A tyrosine exposed on a helix, next to the edge of a strand, is the landmark of this site: a flat aromatic ring with a polar hydroxyl, so both greasy and hydrogen-bonding partners are conceivable. It belongs to a bacterial N-acetyltransferase domain-containing protein, and the binder facing it is a nanobody. Every structure and outcome here is computed, not measured; each effect comes from comparing how a structure prediction model rates the interface before and after a change.

Target sequence: MALRFEEKAPSPQEFCDLRVKAGLSAKSLEAATIALPNSLYGVSVREGSALIAMGRVVGDGACNFEVVDIAVDPAYQGQGLGRAVMAYIDDYLGSVALPGSYVSMIADQPAFYEKLGYRLVAPASQGMTKAFTPRS

Starting nanobody: QVQLQESGGGLVQAGGSLRLSCAASGTDISKYAMGWYRQAPGKQREWVAGIFLSGWTLYADFVKGRFTISRDNAKNTVFLQMNSLKPEDTAVYYCNRLAEDPNGNFLPWGKGTQVTVSS

Predicted starting complex, target first:
């Protein structure tokens, strides 16, 4: 009913819960507790006290920025919340970027971000991943 | 000193229109995503509309195409055009930044402008 916007990363527990609800890979509570205070920028969207959308920017604050953890509660999709989260992120990046700043993301839905002015950089540059499983 | 001054409210019959204005001083609102909020007696203040730096806009579901938020950065002013007003829209209307800052704060709230919609 009443949406609230906060330019702040969510708490570790609600961050973890929303990632799973939105179909993203899980993050441990321990990892989230370390990660969230290290955000360059965070945005949370709430209905009442409930976290229903979020987004973050990480990086060194000058040369490299990465947009991460864009998630919208499935029950609230189709209402422009992903666009709103990205509008805050773009406003932030526009306020801090310097000549040569590089902003990137690994997009699970590239078409959504392309409508916002982000471009696929393949094949000139490509995303790479490697799993680093904790030793038990 | 940051001040937000809302105006343009009044008494109007259902189906009517009003245009609200919010003049800011002591801060440059062009650096904020800005929003309109409303508070009916006995209820919590609720978000109505938002406008981003890009000019993109977002509205609460209850607006259903009836309201339009806009801004004139040269005049440091935000507007809310309200059409097809309903008795349920009766409230005090406020402007502010669209999001709380990292400390949970808005800009200092103005006095608001009363909108009263009679049936």

Residues are numbered sequentially along each chain, not by an antibody scheme. The tyrosine is target Y88. Around it lie target A84 and A87, with R83 and D91 at either end of the patch, and the strand L3, R4, F5, E6. In the starting model, binder W47 and L58 rest on F5, F52 covers A84, A87 and Y88, W56 covers R83, A84 and A87, and L53 touches D91. From the third loop, L98 and A99 reach F5 and Y88, R97 forms a salt bridge with E7, and E100 forms one with R4.

Trial 1 combines three substitutions in the binder, L53E, L98F and A99Y. The trio ranks far lower than the starting design, which remains the incumbent. L53 had touched D91, while L98 and A99 had lain against F5 and Y88. The model finds no reliable placement for the variant, so its new contacts cannot be read. An acid at 53 would probably be repelled by D91, but the trial cannot separate the three effects.

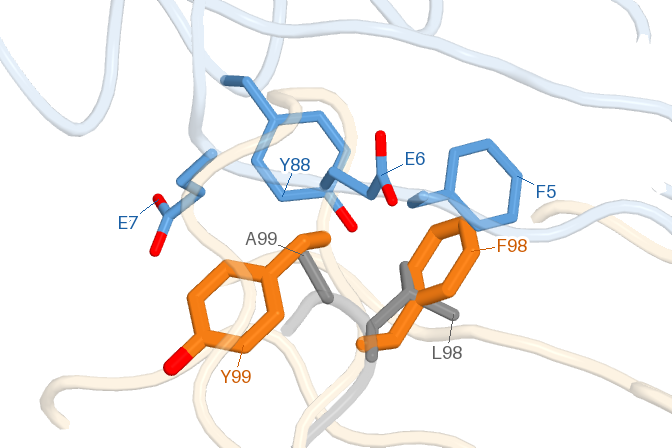
Binder substitutions L98F and A99Y near target F5, E6, E7 and Y88, laid onto the earlier pose, with old side chains gray, new ones orange and target residues blue. The close-ups each come from a single predicted structure, whose polar contacts are dashed; the text counts only contacts that most of the models share.

Trial 2 makes one substitution, E100R, in the third loop. It is computed to be unfavorable, and the incumbent stays. E100 pairs with target R4, and its backbone hydrogen-bonds with the backbones of F5 and E7. The arginine keeps those backbone bonds and gains contact with E6, but now sits near R4 with the same charge. Losing an attraction and gaining a repulsion likely accounts for the drop.

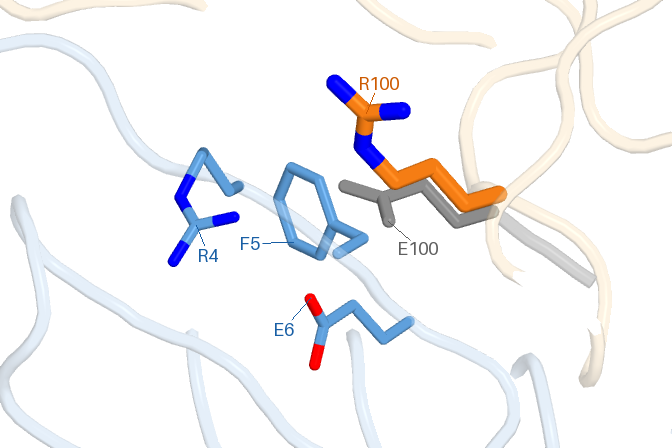
Binder E100R beside target R4, F5 and E6.

Trial 3 brings together F52Q, L53F and E100D. Computed binding goes down sharply, and the incumbent is kept. F52 had covered A84, A87 and Y88; L53 had met D91; E100 had paired with R4. No trustworthy pose emerges for the variant. Polar glutamine is probably a poor match for the greasy patch under F52, though the blame cannot be assigned to any one change.

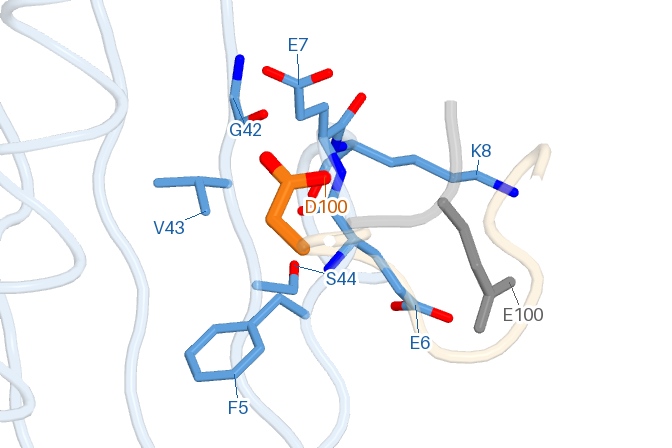
Binder E100D, laid onto the earlier pose, near target F5, E6, E7 and K8.

Trial 4 tests W56F in the second loop. It comes out ahead in the prediction and becomes the incumbent. The tryptophan had lain over R83, A84 and A87; the phenylalanine holds R83 and A84 and gives up A87. Elsewhere, A33 now touches Y88, L58 reaches G80 and the backbone of A99 hydrogen-bonds to Y88, while L98 loses Y88 and A99 loses E7. A smaller aromatic ring may simply let the neighboring residues settle better.

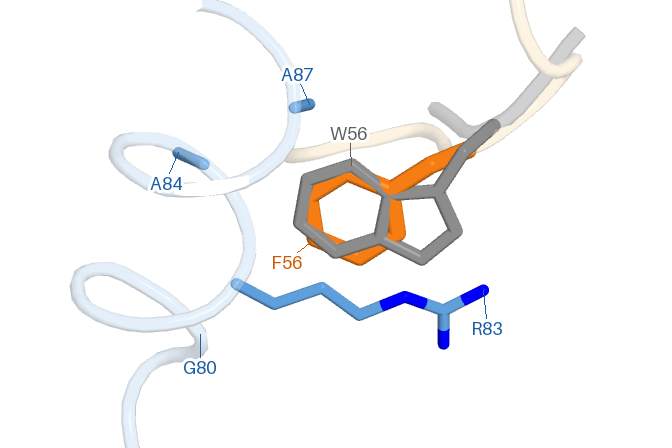
Binder W56F over target G80, R83, A84 and A87.

Trial 5 is L53F, again in the second loop. The variant ranks higher and is carried forward. L53 touched only D91, whereas F53 touches both D91 and Y88. W47 also gains A2, and E100 gains contact with E6. The larger aromatic side chain plausibly helps by adding Y88 to its reach.

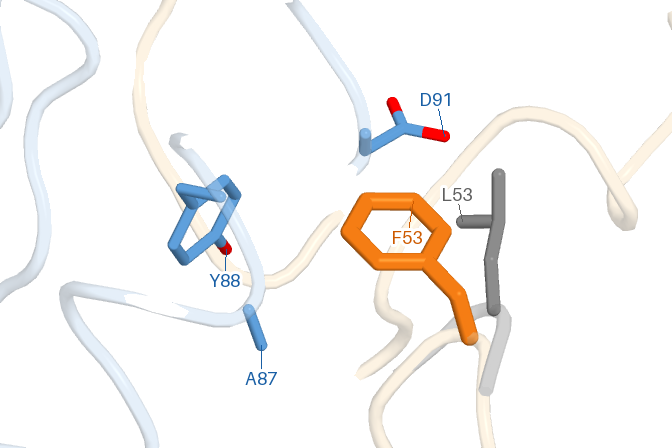
Binder L53F near target A87, Y88 and D91.

Trial 6 substitutes L58F, on the strand side of the site. The change ranks far lower, so the incumbent holds. This is surprising from the contacts alone: L58 touches F5 and G80, and F58 keeps both while adding L3, Q79 and L81. W47 loses A2 and F56 loses G80, which may hint that the bulkier ring disturbs its neighbors, but the contacts do not really explain so large a fall.

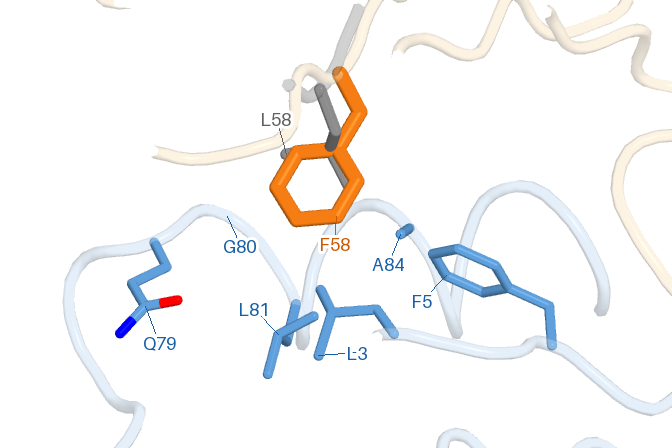
Binder L58F among target L3, F5, Q79, G80 and L81.

Trial 7 joins A33L, F56I and D101G. Together they are computed to be strongly unfavorable, and nothing is carried forward. A33 had rested on Y88, F56 on G80, R83 and A84, and D101 had only grazed E7. The variant's placement is too uncertain to interpret. Isoleucine at 56 gives up an aromatic ring, one possible cause among three.

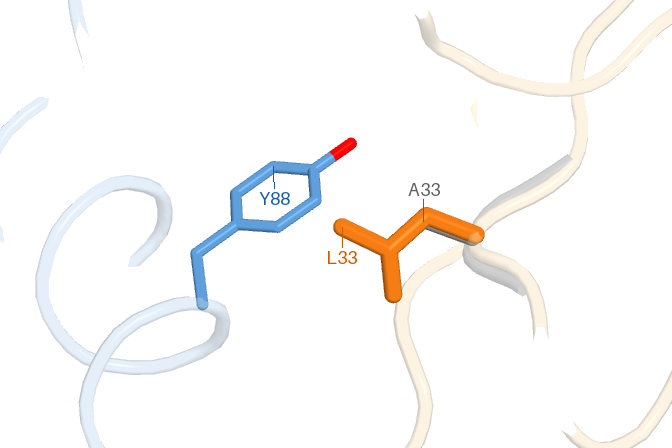
Binder A33L, laid onto the earlier pose, facing target Y88.

Trial 8 pairs F53L with L58D and L98V. It falls far behind in the prediction, leaving the incumbent in place. F53 had met Y88 and D91, L58 had met F5 and G80, and L98 had met F5. Here too the model cannot settle on a pose. A charged aspartate at 58 is likely unwelcome beside the greasy F5, but its share of the loss is unknown.

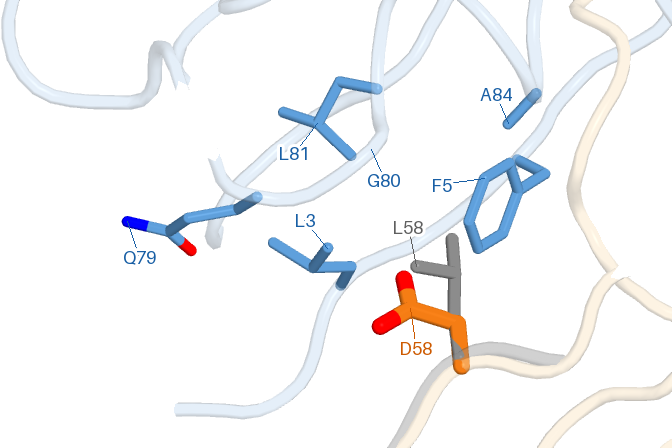
Binder L58D, laid onto the earlier pose, near target L3, F5, Q79 and G80.

Trial 9 makes F52L, F56W and L98M at once. Computed binding drops by a large margin, and the incumbent survives. This time the pose is readable. L52 keeps A84 and A87 but loses Y88; W56 keeps R83 alone, losing G80 and A84; M98 keeps F5 and gains Y88. W47 also loses A2, and E100 loses its contact with E6. The net loss of contact on the helix side probably matters more than the gain at 98.

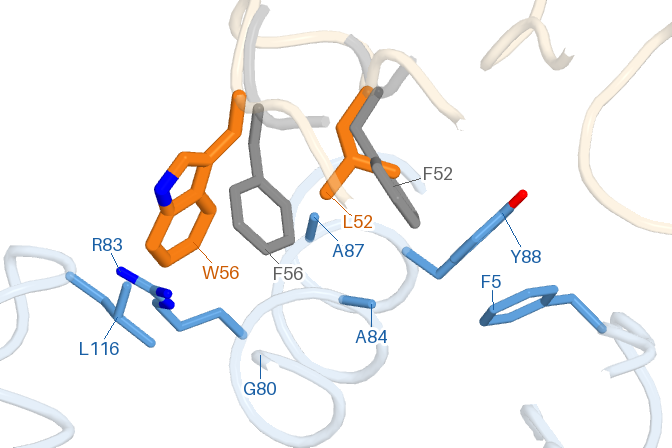
Binder F52L and F56W near target G80, R83, A84, A87 and Y88.

Trial 10 repeats E100R, now with F56 and F53 in place. Once more it ranks lower, and the incumbent remains. The backbone bonds with F5 and E7 persist, as does contact with E6, but the salt bridge with R4 gives way to two like charges. The same inference holds as before: a positive side chain suits this spot poorly.

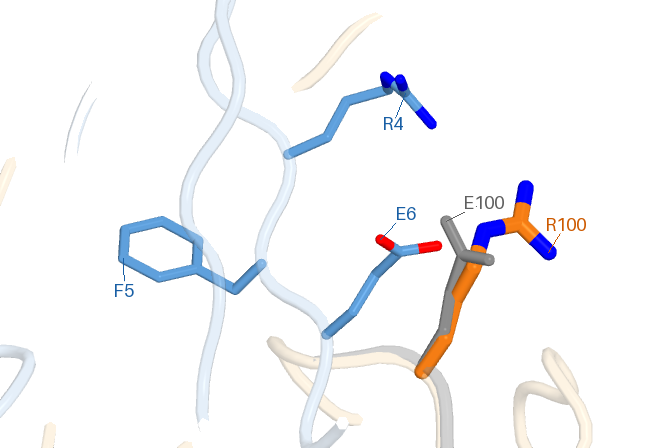
Binder E100R in the updated design, beside target R4, F5 and E6.

Trial 11 sets F52Y, F53M and E100D together. The result is far behind the incumbent, which is retained. F52 had covered A84, A87 and Y88, F53 had touched Y88 and D91, and E100 had paired with R4. No dependable pose is available. Aspartate keeps the charge of glutamate but is shorter, so it may reach R4 less well; the trial cannot show whether that was decisive.

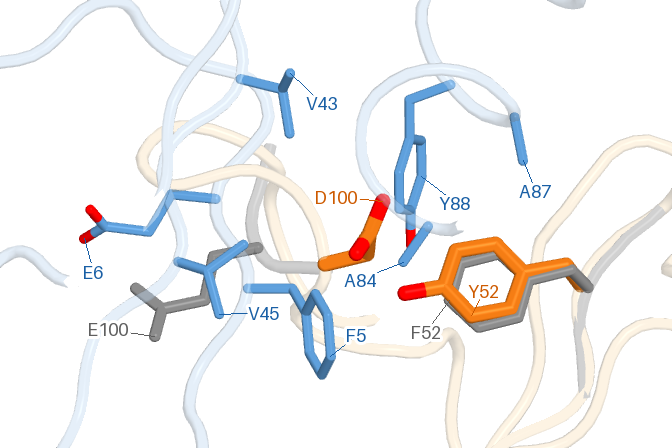
Binder F52Y and E100D, laid onto the earlier pose, near target F5, E6, A84, A87 and Y88.

Trial 12 introduces F53R, L98N and P102R. The combination ranks higher and becomes the incumbent. F53 had touched Y88 and D91; R53 gives up Y88 but forms a salt bridge with D91. L98 had rested on F5; N98 instead hydrogen-bonds to Y88, including through its own backbone. Position 102 grazes E7 and K8 before and after. W47 loses A2, and A99 loses E6 and its backbone bond to Y88. Opposite charges at R53 and D91 offer a reasonable explanation, but the gain belongs to the set.

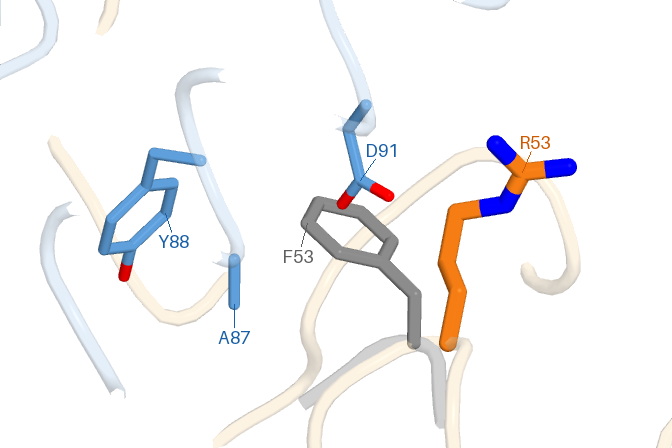
Binder F53R near target A87, Y88 and D91.

Trial 13 tries R102Y alone. It ranks level with the incumbent, which stays unchanged. R102 only grazes E7 and K8, while Y102 rests more firmly on K8. That added contact is evidently worth little in the prediction, perhaps because the position lies at the margin of the interface.

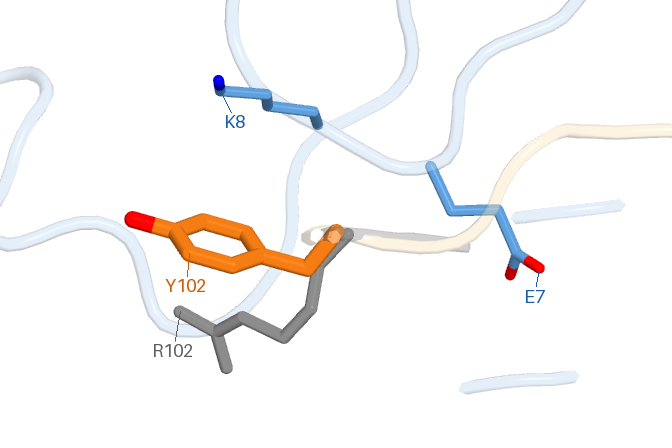
Binder R102Y near target E7 and K8.

Trial 14 puts R102Y alongside F56L and E100D. The trio is computed to be very unfavorable, and the incumbent is kept. F56 had covered G80, R83 and A84, and E100 had touched E6 while its backbone bonded with F5 and E7. The variant cannot be placed with confidence. Since R102Y alone was neutral, suspicion shifts to the other two, or to the combination.

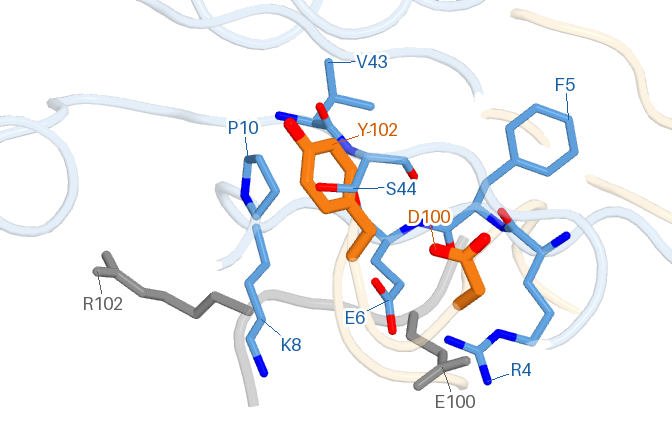
Binder E100D and R102Y, laid onto the earlier pose, near target R4, F5, E6 and K8.

Trial 15 changes F52D, R53L and L58W. It ranks far lower, and the incumbent stands. F52 had covered A84, A87 and Y88, R53 had paired with D91, and L58 had met F5 and G80. The modelled pose is unreliable. An aspartate at 52 would put charge against a largely greasy patch, and leucine at 53 cannot form the salt bridge; either could contribute.

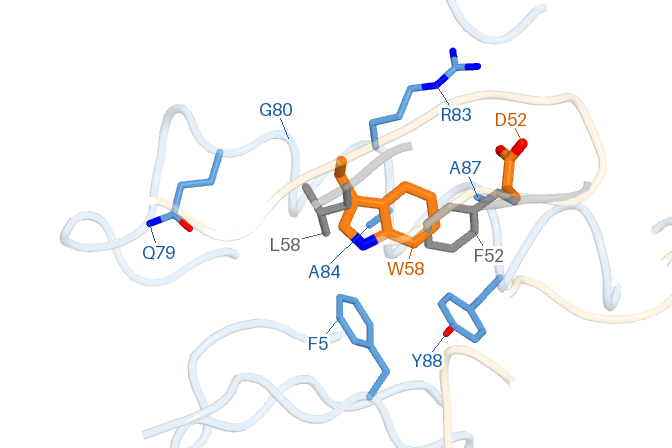
Binder F52D and L58W near target F5, G80, A84, A87 and Y88.

Trial 16 isolates F56L. Computed binding goes down steeply, so F56 stays. The phenylalanine covers G80, R83 and A84; the leucine merely brushes A87. N98 picks up F5, but E100 loses E6. Here the contacts agree with the outcome: the smaller, non-aromatic side chain appears unable to cover this part of the helix.

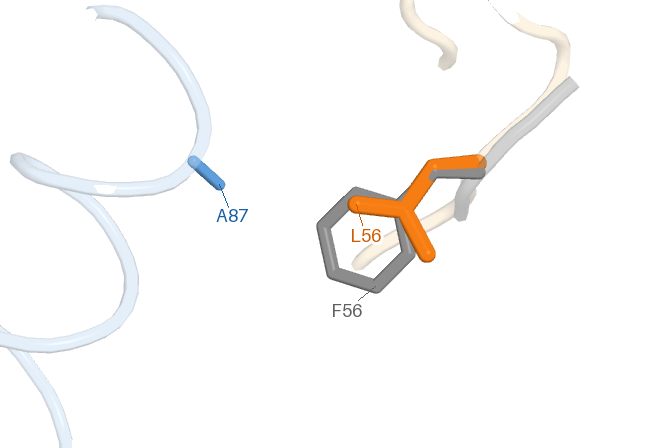
Binder F56L near target A87, with the old binder laid onto the new pose.

Trial 17 makes the single substitution D101K. It comes out far behind in the prediction, and the incumbent remains. D101 only grazes E7, and K101 has no lasting contact with the target. On charge alone, lysine near E7 might look promising, so the contacts leave the size of this loss unexplained.

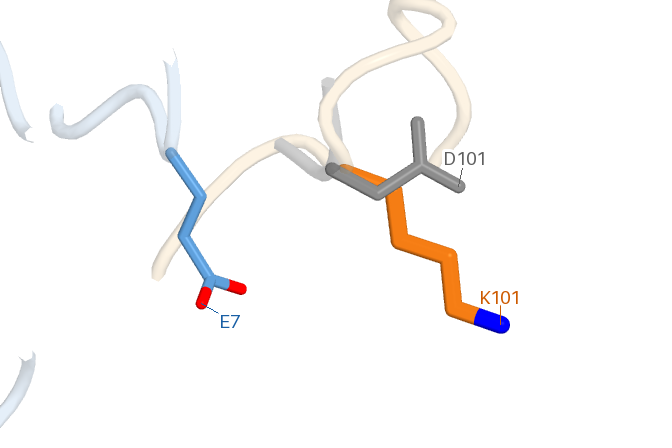
Binder D101K near target E7.

Trial 18 assembles S54Y, R97T and E100Y. The set ranks far below the incumbent, which is retained. S54 had no lasting contact, R97 had a salt bridge with E7, and E100 had touched E6 and bonded through its backbone with F5 and E7. The new pose is not dependable. Threonine carries no charge to pair with E7, a likely but unproven part of the loss.

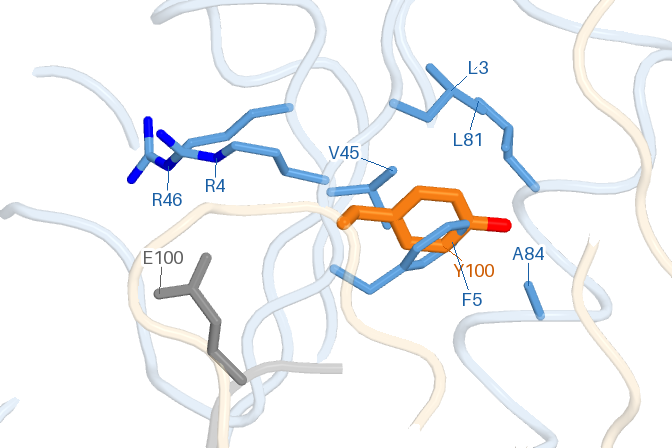
Binder E100Y, laid onto the earlier pose, near target L3, R4 and F5.

The overall best is the design from trial 12, predicted to be far better than the start, from which it differs by L53R, W56F, L98N and P102R.

Best design: QVQLQESGGGLVQAGGSLRLSCAASGTDISKYAMGWYRQAPGKQREWVAGIFRSGFTLYADFVKGRFTISRDNAKNTVFLQMNSLKPEDTAVYYCNRNAEDRNGNFLPWGKGTQVTVSS

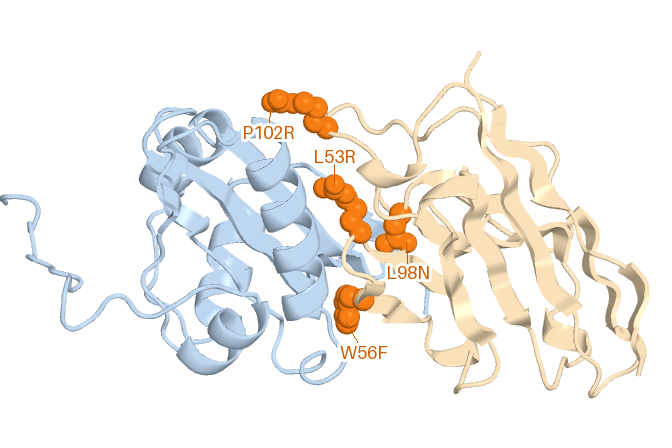
The whole complex, target pale blue and binder pale orange, with the side chains that differ from the start shown as orange spheres.

What this target wants, as far as the predictions go, is a greasy, well-fitted center with charges matched at its edges. Position 56 gives the clearest lesson: they favor phenylalanine over G80, R83 and A84, with tryptophan worse at the start and leucine far worse on its own. Position 58 favors leucine against F5 and G80; phenylalanine alone is heavily penalized despite its extra contacts, so more contact is not always better. At 52, phenylalanine over A84, A87 and Y88 is never improved on, though its replacements were tried only in company.

At 53, phenylalanine beats leucine, and arginine, which can pair with D91, arrives in a successful set; an acid there is best avoided. Asparagine at 98 comes with that same set and bonds to Y88, so its own value remains unproven. Position 100 favors glutamate over arginine, twice, near R4. The R4 salt bridge is no longer listed in the best design, however, so the case there rests on less. Keeping R97 opposite E7 is sensible but not tested alone. D101 should be left alone, at least as far as lysine is concerned, even though its contacts do not say why. Position 102 tolerates arginine or tyrosine about equally, and is a poor place to look for large gains.